# Editing a nanobody against thiamine phosphate synthase

The target is thiamine phosphate synthase from Lachnotalea glycerini: MIIFMSDVICITNRLLAGKHFLLQLDKIASTKPKYIILREKDLSEKDYEMLAKKVLAICSRYDVKCVIHTYSKVALALNTPWLHLTLYDLKKLEKNEKVKFKLLSTSIHSREEAVEAQKLGCHSIIAGHIFETDCKKSVPPKGLNFLEDVCKSVEIPVYAIGGITNYNKQECIQRGAAGVCAMSLFMKCHNPEILFS

The starting nanobody, numbered sequentially along its chain, is: EVQLVESGGGLVQAGGSLRLSCAASGRTDGLYAMGWFRQAPGKERTFVARIDLSSGDIYYADSVKGRFTISRDNAKNTVYLQMNSLKPEDTAIYYCAADTDDSPEDPYDYWGQGTQVTVSS

In silico complex, binder last:
């Protein structure tokens, strides 16, 4: 079976998905994205863990990795060795804790941050924002030249984020990205099966 | 959780200056960016200025570029907006906002209650 989403990462936001978040996530996981980052910034660690148990069950049904965001202890407690941290939190993570993770990733917004993330032991990075977004219209996008510069500056996979659509993914790949990352496109889409097809 | 408190608003004549402050408290050490928005009566909230706390990159709306300056004091967890050459159209409630080092597809995560700026002609 050809997996059309194997280079696409989904980031969650249940507030954008609304009251049927778990149903939406089930649809998304069925499309088999590269992985799903469970990003729910307003939740306490305890509430996040409760949600993560449900999300992990959904993801395992489709053999999709669920990457834990922020809460490294939750990832370890749930035996899920895939973690995404802010660059700030990544700097605070001890080396003996980092070795416990088979996927460690962060978000970066400059070439210098990309190089730093690689030195800190990241397996991949998310670079943004590349294209104009509705949420941050007044902040200029960094653009495809920035993405290319980042990709040339590190040896680890780079995923583009910010303003990603069905039509601009290939531009990111042509500049050296390993794939793309989207949040609102997945969270608000009634039929995720057609994304990037 | 992060709490943001604005201060420094007030009444000023056109051509005058004001300095707004935004004090951040709580879990501030993980913030990616802070910025200012404003809302005139009956209008939508609009972007004014932003500073990325890690890189130091600064962004302004075209309408304030050259007149307003955003800056920060990490020791006090405070961001400032120096507003010079004020015009009556700058009259608005000014809101501080903060964002985490996360997806650019999100709106800002935290908002203050606002401080009124009134510029008289």
């Amino acid at each position: 079976m050809i997996i059309f989403m194997s280079d696409v990462i989904c980031i969650t936001n249940r507030l954008l998905a609304g009251k049927h978040f778990l149903l939406q996530l089930d649809k998304i996981a069925s499309t088999k994205p590269k992985y799903i980052i469970l990003r729910e910034k307003d939740l306490s660690e305890k509430d996040y863990e409760m949600l993560a148990k449900k999300v992990l069950a959904i993801c395992s049904r489709y053999d999709v990795k669920c990457v834990i965001h922020t809460y490294s202890k939750v990832a370890l407690a749930l035996n899920t060795p895939w973690l995404h941290l802010t660059l700030y939190d990544l700097k605070k993570l001890e080396k003996n804790e980092k070795v416990k993770f088979k996927l460690l990733s962060t978000s970066i917004h400059s070439r210098e941050e990309a190089v730093e993330a690689q030195k800190l032991g990241c397996h991949s990075i998310i670079a943004g924002h590349i294209f104009e977004t509705d949420c941050k219209k007044s902040v200029p996008p960094k653009g495809l030249n920035f993405l290319e510069d980042v990709c040339k500056s590190v040896e680890i996979p780079v995923y583009a984020i910010g303003g990603i659509t069905n039509y601009n993914k290939q531009e990111c790949i042509q500049r050296g990205a390993a794939g793309v990352c989207a949040m609102s496109l997945f969270m608000k889409c009634h039929n995720p099966e057609i994304l990037f097809s | 959780e992060v709490q943001l408190v604005e201060s420094g608003g007030g009444l000023v004549q056109a051509g005058g200056s004001l300095r707004l402050s935004c004090a951040a408290s709580g879990r501030t050490d993980g913030l990616y960016a802070m910025g200012w928005f404003r809302q005139a009566p009956g209008k939508e909230r609009t972007f004014v200025a932003r500073i990325d706390l890690s890189s130091g990159d600064i962004y302004y709306a075209d309408s304030v570029k050259g007149r307003f300056t955003i800056s920060r004091d990490n020791a006090k967890n405070t961001v400032y907006l120096q507003m010079n050459s004020l015009k009556p159209e700058d009259t608005a409630i000014y809101y501080c906002a903060a964002d985490t080092d996360d997806s650019p597809e999100d709106p800002y995560d935290y908002w203050g209650q606002g401080t009124q700026v009134t510029v008289s002609s």

Every structure and outcome here is a computed prediction, and none has been measured.

## Round 1

We begin with S54Y/D99V/D102A, which underperforms in silico. In the starting design, CDR2's S54 hydrogen-bonds to target E113, CDR3's D99 forms a salt bridge with target K136, and D102 only grazes the target. Valine cannot keep that bridge, which may matter, but the variant has no reliable pose to inspect. The start remains our parent sequence.

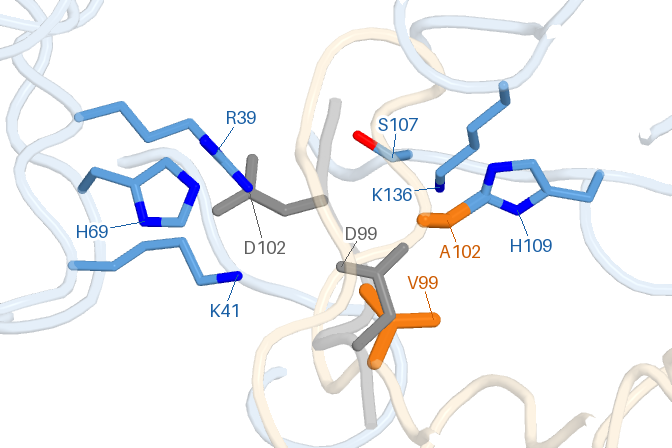
D102A and D99V near target R39, K41 and K136, with old side chains gray, new ones orange and target residues blue. These views use one predicted model apiece and draw its polar contacts as dashes; only those that persist from model to model count as bonds in the text.

## Round 2

D101E/E105R/D106T, all in CDR3, is expected to reduce affinity sharply. In the parent, D101 rests on target T86, E105 hydrogen-bonds to target M183 and S184, and D106 pairs with target R39 and K41. The variant cannot be placed confidently, but stripping negative charge from a loop facing basic residues is a plausible cause.

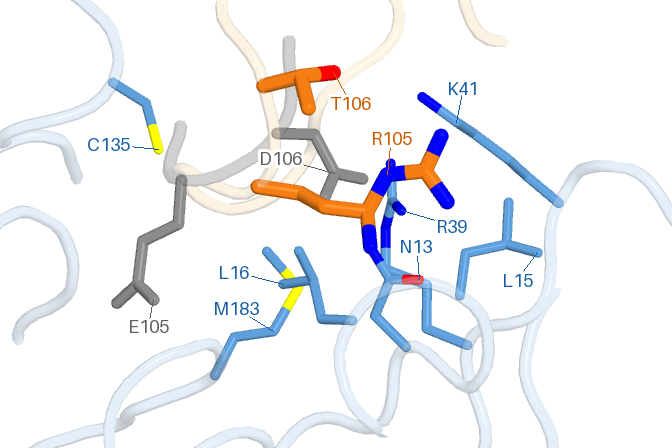
E105R and D106T beside target R39, K41 and M183.

## Round 3

D29P/E105N/P107E outperforms the parent in silico and becomes the new parent sequence. In CDR1, P29 still packs against target Y88, without the old hydrogen bond. The pose shifts, and in CDR3, N105 leaves target M183 and S184 to lie against target H129 and hydrogen-bond with target T133 and K136. E107 reaches target L16.

The neighbours change partners too: binder D106 takes over the M183 and S184 site, while binder D102 now pairs with target R39 and K41. This rearrangement may explain the gain, though we cannot credit any single edit.

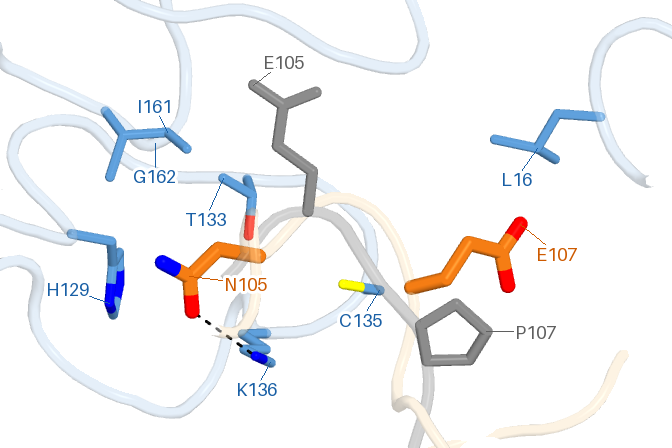
E105N and P107E with target L16, H129, T133 and K136.

## Round 4

With D101P/D102Y/E107Q, predicted affinity falls steeply, and no dependable pose emerges. Look at what these CDR3 residues were doing. D101 donates a backbone hydrogen bond to target H109, which proline cannot do. D102 balances target R39 and K41, which tyrosine cannot do. Either loss could outweigh the change at E107, beside target L16.

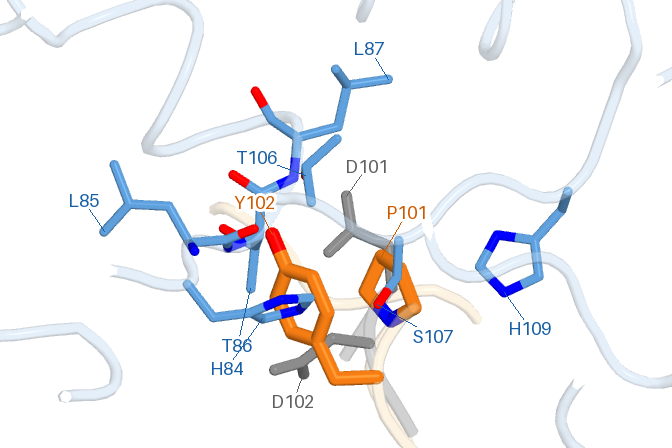
D102Y and D101P, laid onto the earlier design's pose, near target H84, T86 and H109.

## Round 5

Y59W/D102E/S103Y underperforms badly in silico. The parent's Y59, in CDR2, packs against target V139 and P140, and its S103 hydrogen-bonds to target K136. Glutamate preserves the charge at 102, yet all three replacements are larger. Crowding is possible, although the pose is too uncertain to show it.

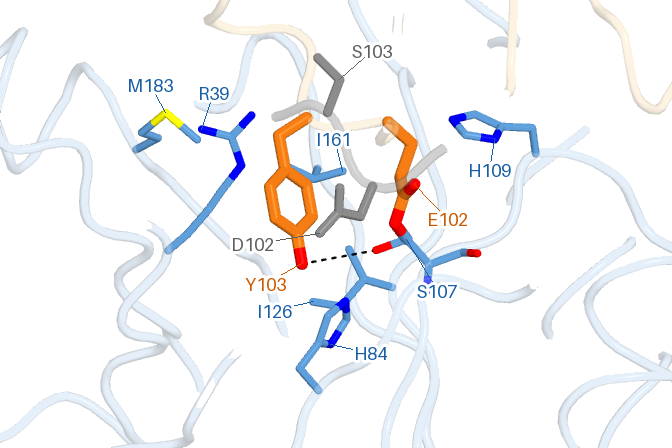
D102E and S103Y near target R39, H84 and H109.

## Round 6

P104E/N105E/D106F is expected to reduce affinity. The pose moves, and binder position 104 trades target R39 and M183 for target G128, H129 and I161. E105 returns to target S184, abandoning the asparagine's bonds to target T133 and K136. F106 still touches target M183, but its ring cannot hydrogen-bond to S184. The loop seems to prefer its previous arrangement.

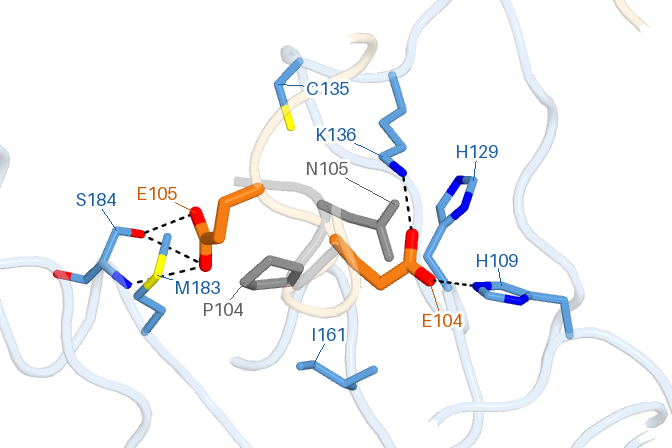
P104E and N105E with target H129, I161, M183 and S184.

## Round 7

Next comes D101Q/S103E/N105E, and it falls far behind in silico. Binder E103 gains a salt bridge to target K136, but Q101 loses the bonds to the backbone of target L87 and Y88. E105 again moves to target M183 and S184, and binder D106 loses its backbone partner at S184. Perhaps the two acids compete for one site.

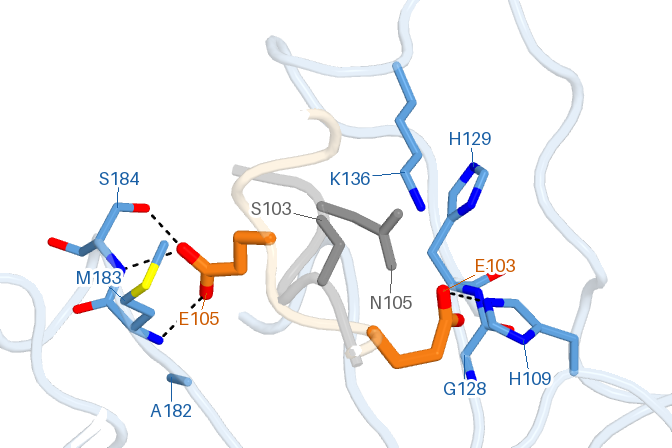
N105E and S103E with target H109, K136, M183 and S184.

## Round 8

G30A/T100A/Y110E is expected to reduce affinity greatly. CDR1's G30 only brushes target Y88. In CDR3, T100 hydrogen-bonds to target R39, and both T100 and Y110 lean on target K41. The edits remove a hydroxyl and an aromatic ring there, but without a trustworthy pose the cause stays open.

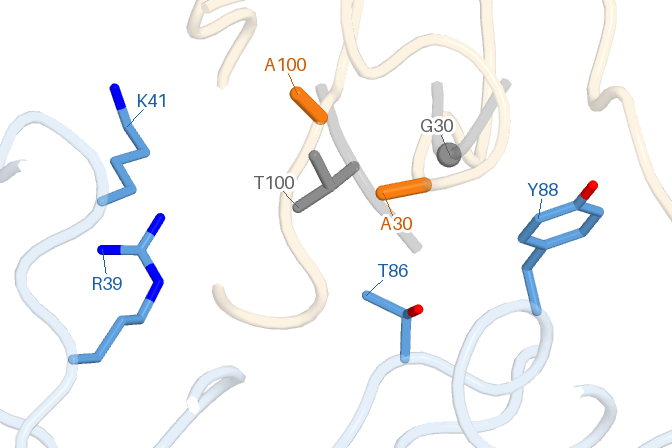
T100A and G30A near target R39, K41, T86 and Y88.

## Round 9

S54R/D99E/D106E is expected to enhance affinity, and we carry all three edits forward. Binder S54 had no steady partner in this parent, whereas the long, positive R54 forms a salt bridge with target E113. E99 keeps the bridge to target K136. E106 holds target S184 and also hydrogen-bonds to the backbone of target M183. Extra reach with suitable charge plausibly helps, despite some lost contacts nearby.

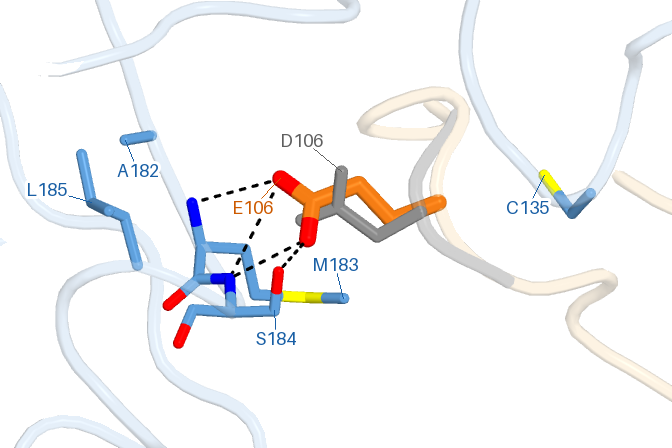
D106E beside target M183 and S184.

## Round 10

T100H/N105D/D109T underperforms the new parent in silico. Binder H100 loses the hydrogen bond to target R39, and T109 gives up a salt bridge to that same arginine. D105 turns from target T133 and K136 toward target S184, while binder E106 loses its backbone partners there. Again, an acid at 105 appears to disturb its neighbour.

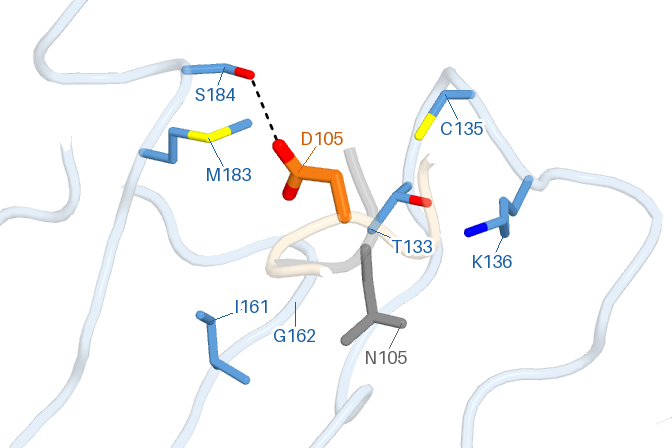
N105D with target T133, K136, M183 and S184.

## Round 11

For Y59L/S103E/D109Q, the expected loss of affinity is large, and the binder has no credible placement. Leucine removes the ring that lies on target V139 and P140, and glutamine removes the charge paired with target R39. Binder S103 was making little contact, so its contacts tell us little about that edit.

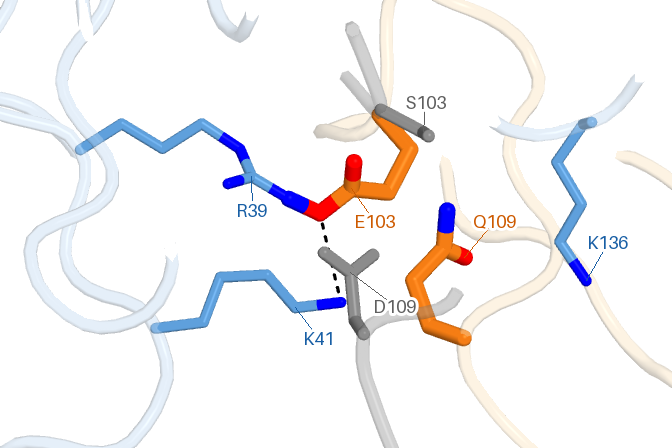
S103E and D109Q near target R39, K41 and K136.

## Round 12

R27N/G30S/T100G outperforms in silico and takes over as the parent sequence. In CDR1, R27 had no stable contact, but N27 hydrogen-bonds to target D89. S30 supplies a hydroxyl that bonds to target T86. Meanwhile G100 gives up the threonine's contacts with target R39 and K41, so those are evidently dispensable here. The small polar CDR1 residues may drive the gain, or glycine may ease the CDR3 backbone.

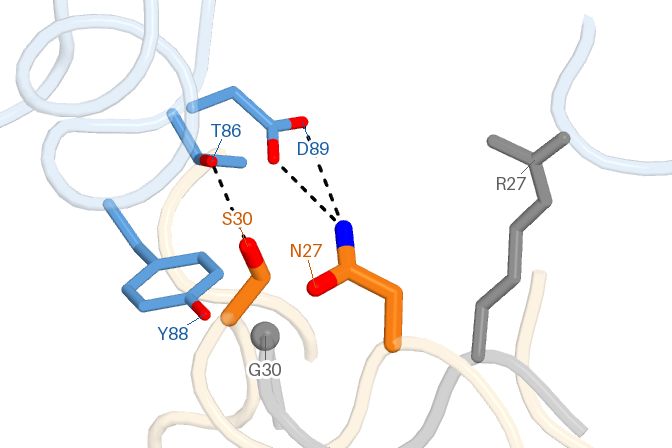
G30S and R27N with target T86, Y88 and D89.

## Round 13

S103D/N105D/E106D is expected to reduce affinity substantially. That may surprise you, since binder D103 and D105 both form salt bridges with target K136. But the shorter D106 loses the backbone of target M183, and CDR1's bonds to target D89 and T86 disappear. Binder E99 already pairs with K136, so further acids may mostly repel one another.

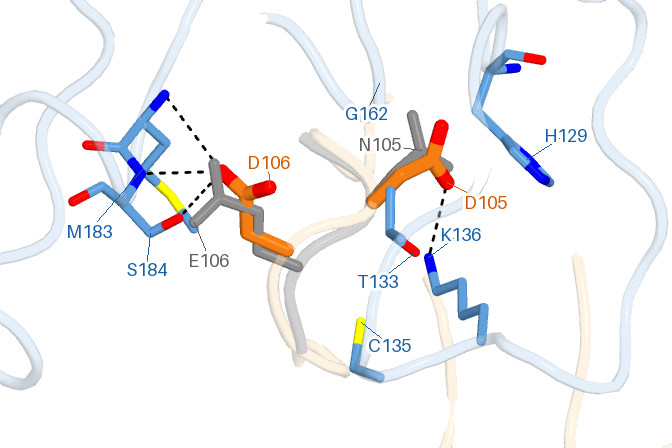
N105D and E106D with target H129, K136, M183 and S184.

## Round 14

Y59R/Y108V/D109M trails the parent by a wide margin in silico, with no convincing pose. Arginine replaces the ring on target V139 and P140, and methionine cannot pair with target R39. Binder Y108 only skims target C135. The edits at 59 and 109 look the likelier causes, though neither is isolated.

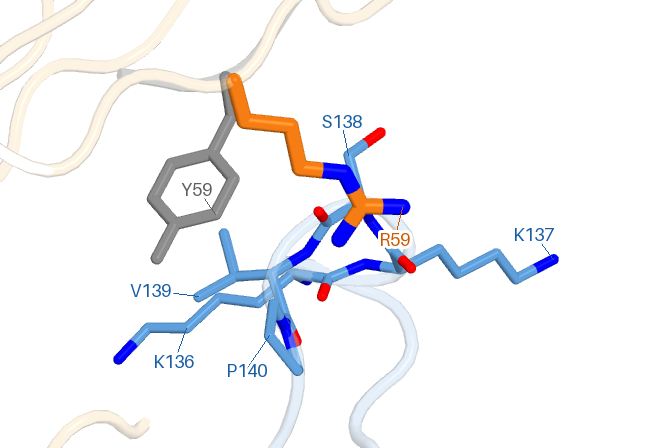
Y59R, laid onto the earlier design's pose, near target K136, V139 and P140.

## Round 15

R50Q/D102N/N105D brings a large drop in predicted affinity. CDR2's Q50 removes a positive charge near target K136, but nearly loses touch with target V139. Binder N102 keeps the hydrogen bond to target H69 while losing the salt bridges to target R39 and K41, and D105 makes little contact. Asparagine resembles aspartate in shape, so charge probably matters at 102.

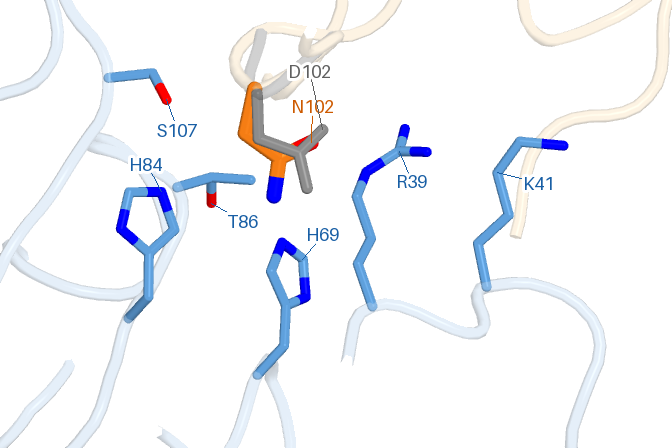
D102N with target R39, K41, H69 and T86.

## Round 16

Y32Q/D102S/E106W also underperforms heavily in silico. CDR1 loses the ring that packs on target H109. In CDR3, serine cannot form salt bridges with target R39 and K41, and tryptophan is a poor partner for the backbone NH groups of target M183 and S184. With no reliable pose, we cannot apportion the loss.

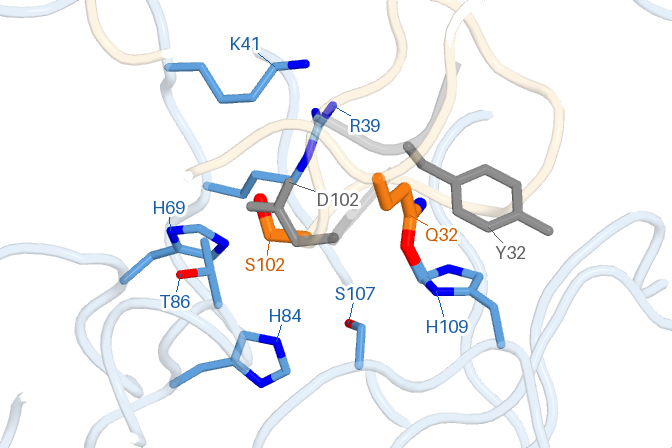
D102S and Y32Q near target R39, K41, H69 and H109.

## Round 17

Affinity is expected to fall sharply with D102Y/N105W/Y108V, and the pose is unresolved. Large aromatics replace the binder's compact polar residues facing target R39 and K41, and target T133 and K136. Lost polar bonds and added bulk probably matter more than the faint contact between binder Y108 and target C135.

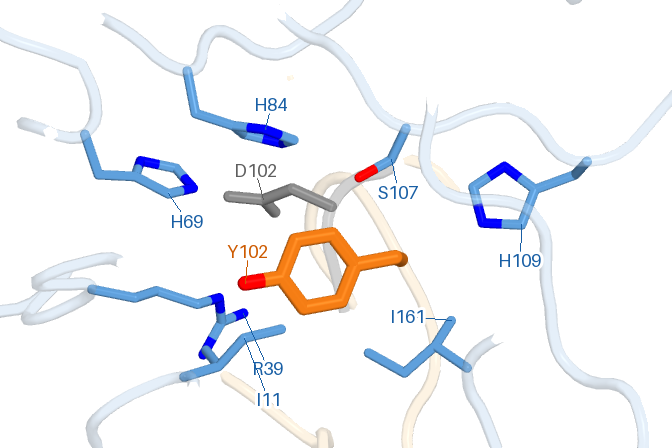
D102Y near target R39, H69 and H84.

## Round 18

S30T/R54L/Y59R is expected to reduce affinity markedly, so the parent stands. Binder T30 retains a hydroxyl that could reach target T86, but L54 cannot pair with target E113, and R59 again removes the ring on target V139 and P140. No confident structure is available to separate these effects.

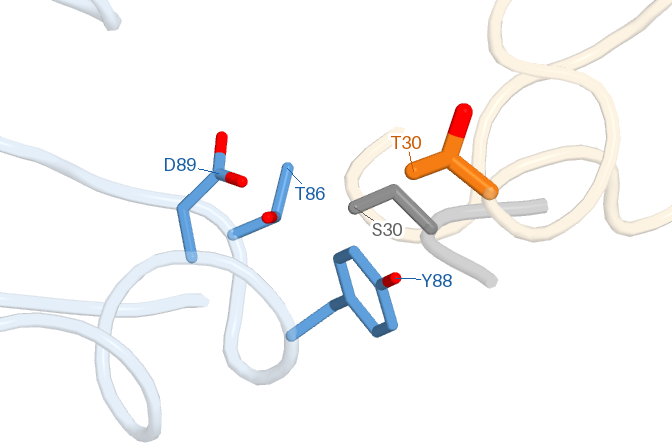
S30T near target T86, Y88 and D89.

## What this target wants

The best design comes from round 12 and carries the edits of rounds 3, 9 and 12. It far outperforms the start in silico, with a moderately confident predicted interface: EVQLVESGGGLVQAGGSLRLSCAASGNTPSLYAMGWFRQAPGKERTFVARIDLRSGDIYYADSVKGRFTISRDNAKNTVYLQMNSLKPEDTAIYYCAAEGDDSPNEEYDYWGQGTQVTVSS

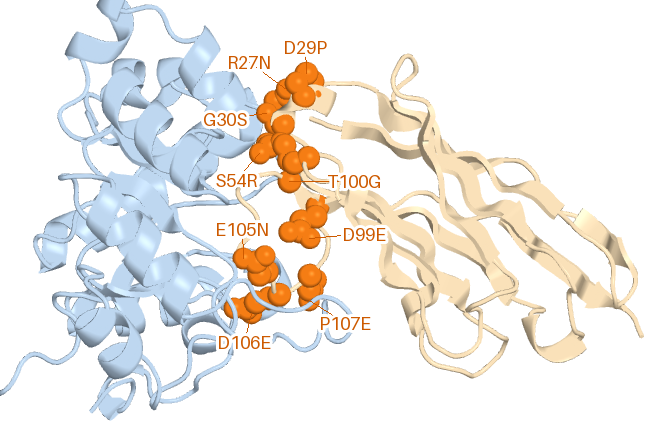
The final complex, with the target pale blue, the binder pale orange and side chains that differ from the start as orange spheres.

Because edits always came in groups, advice on any one position is an inference. The predictions favor precisely placed acids in CDR3: D102 against target R39, K41 and H69, D109 against target R39, and E99 against target K136. They also favor E106 at target M183 and S184, D101 near target L87 and H109, and a neutral N105 bonding to target T133 and K136.

Around that loop, they favor small polar residues at binder 27 and 30 for target D89 and T86, P29 on target Y88, and R54 opposite target E113. Binder Y32 packs on target H109, and Y59 on target V139 and P140.

The changes to avoid, as modelled, are replacing binder D102, Y59 or D109, adding acids at 103 or 105, and putting bulky aromatics at 102, 103, 105 or 106. Even beside the target's basic residues, extra negative charge is no guarantee of better predicted affinity.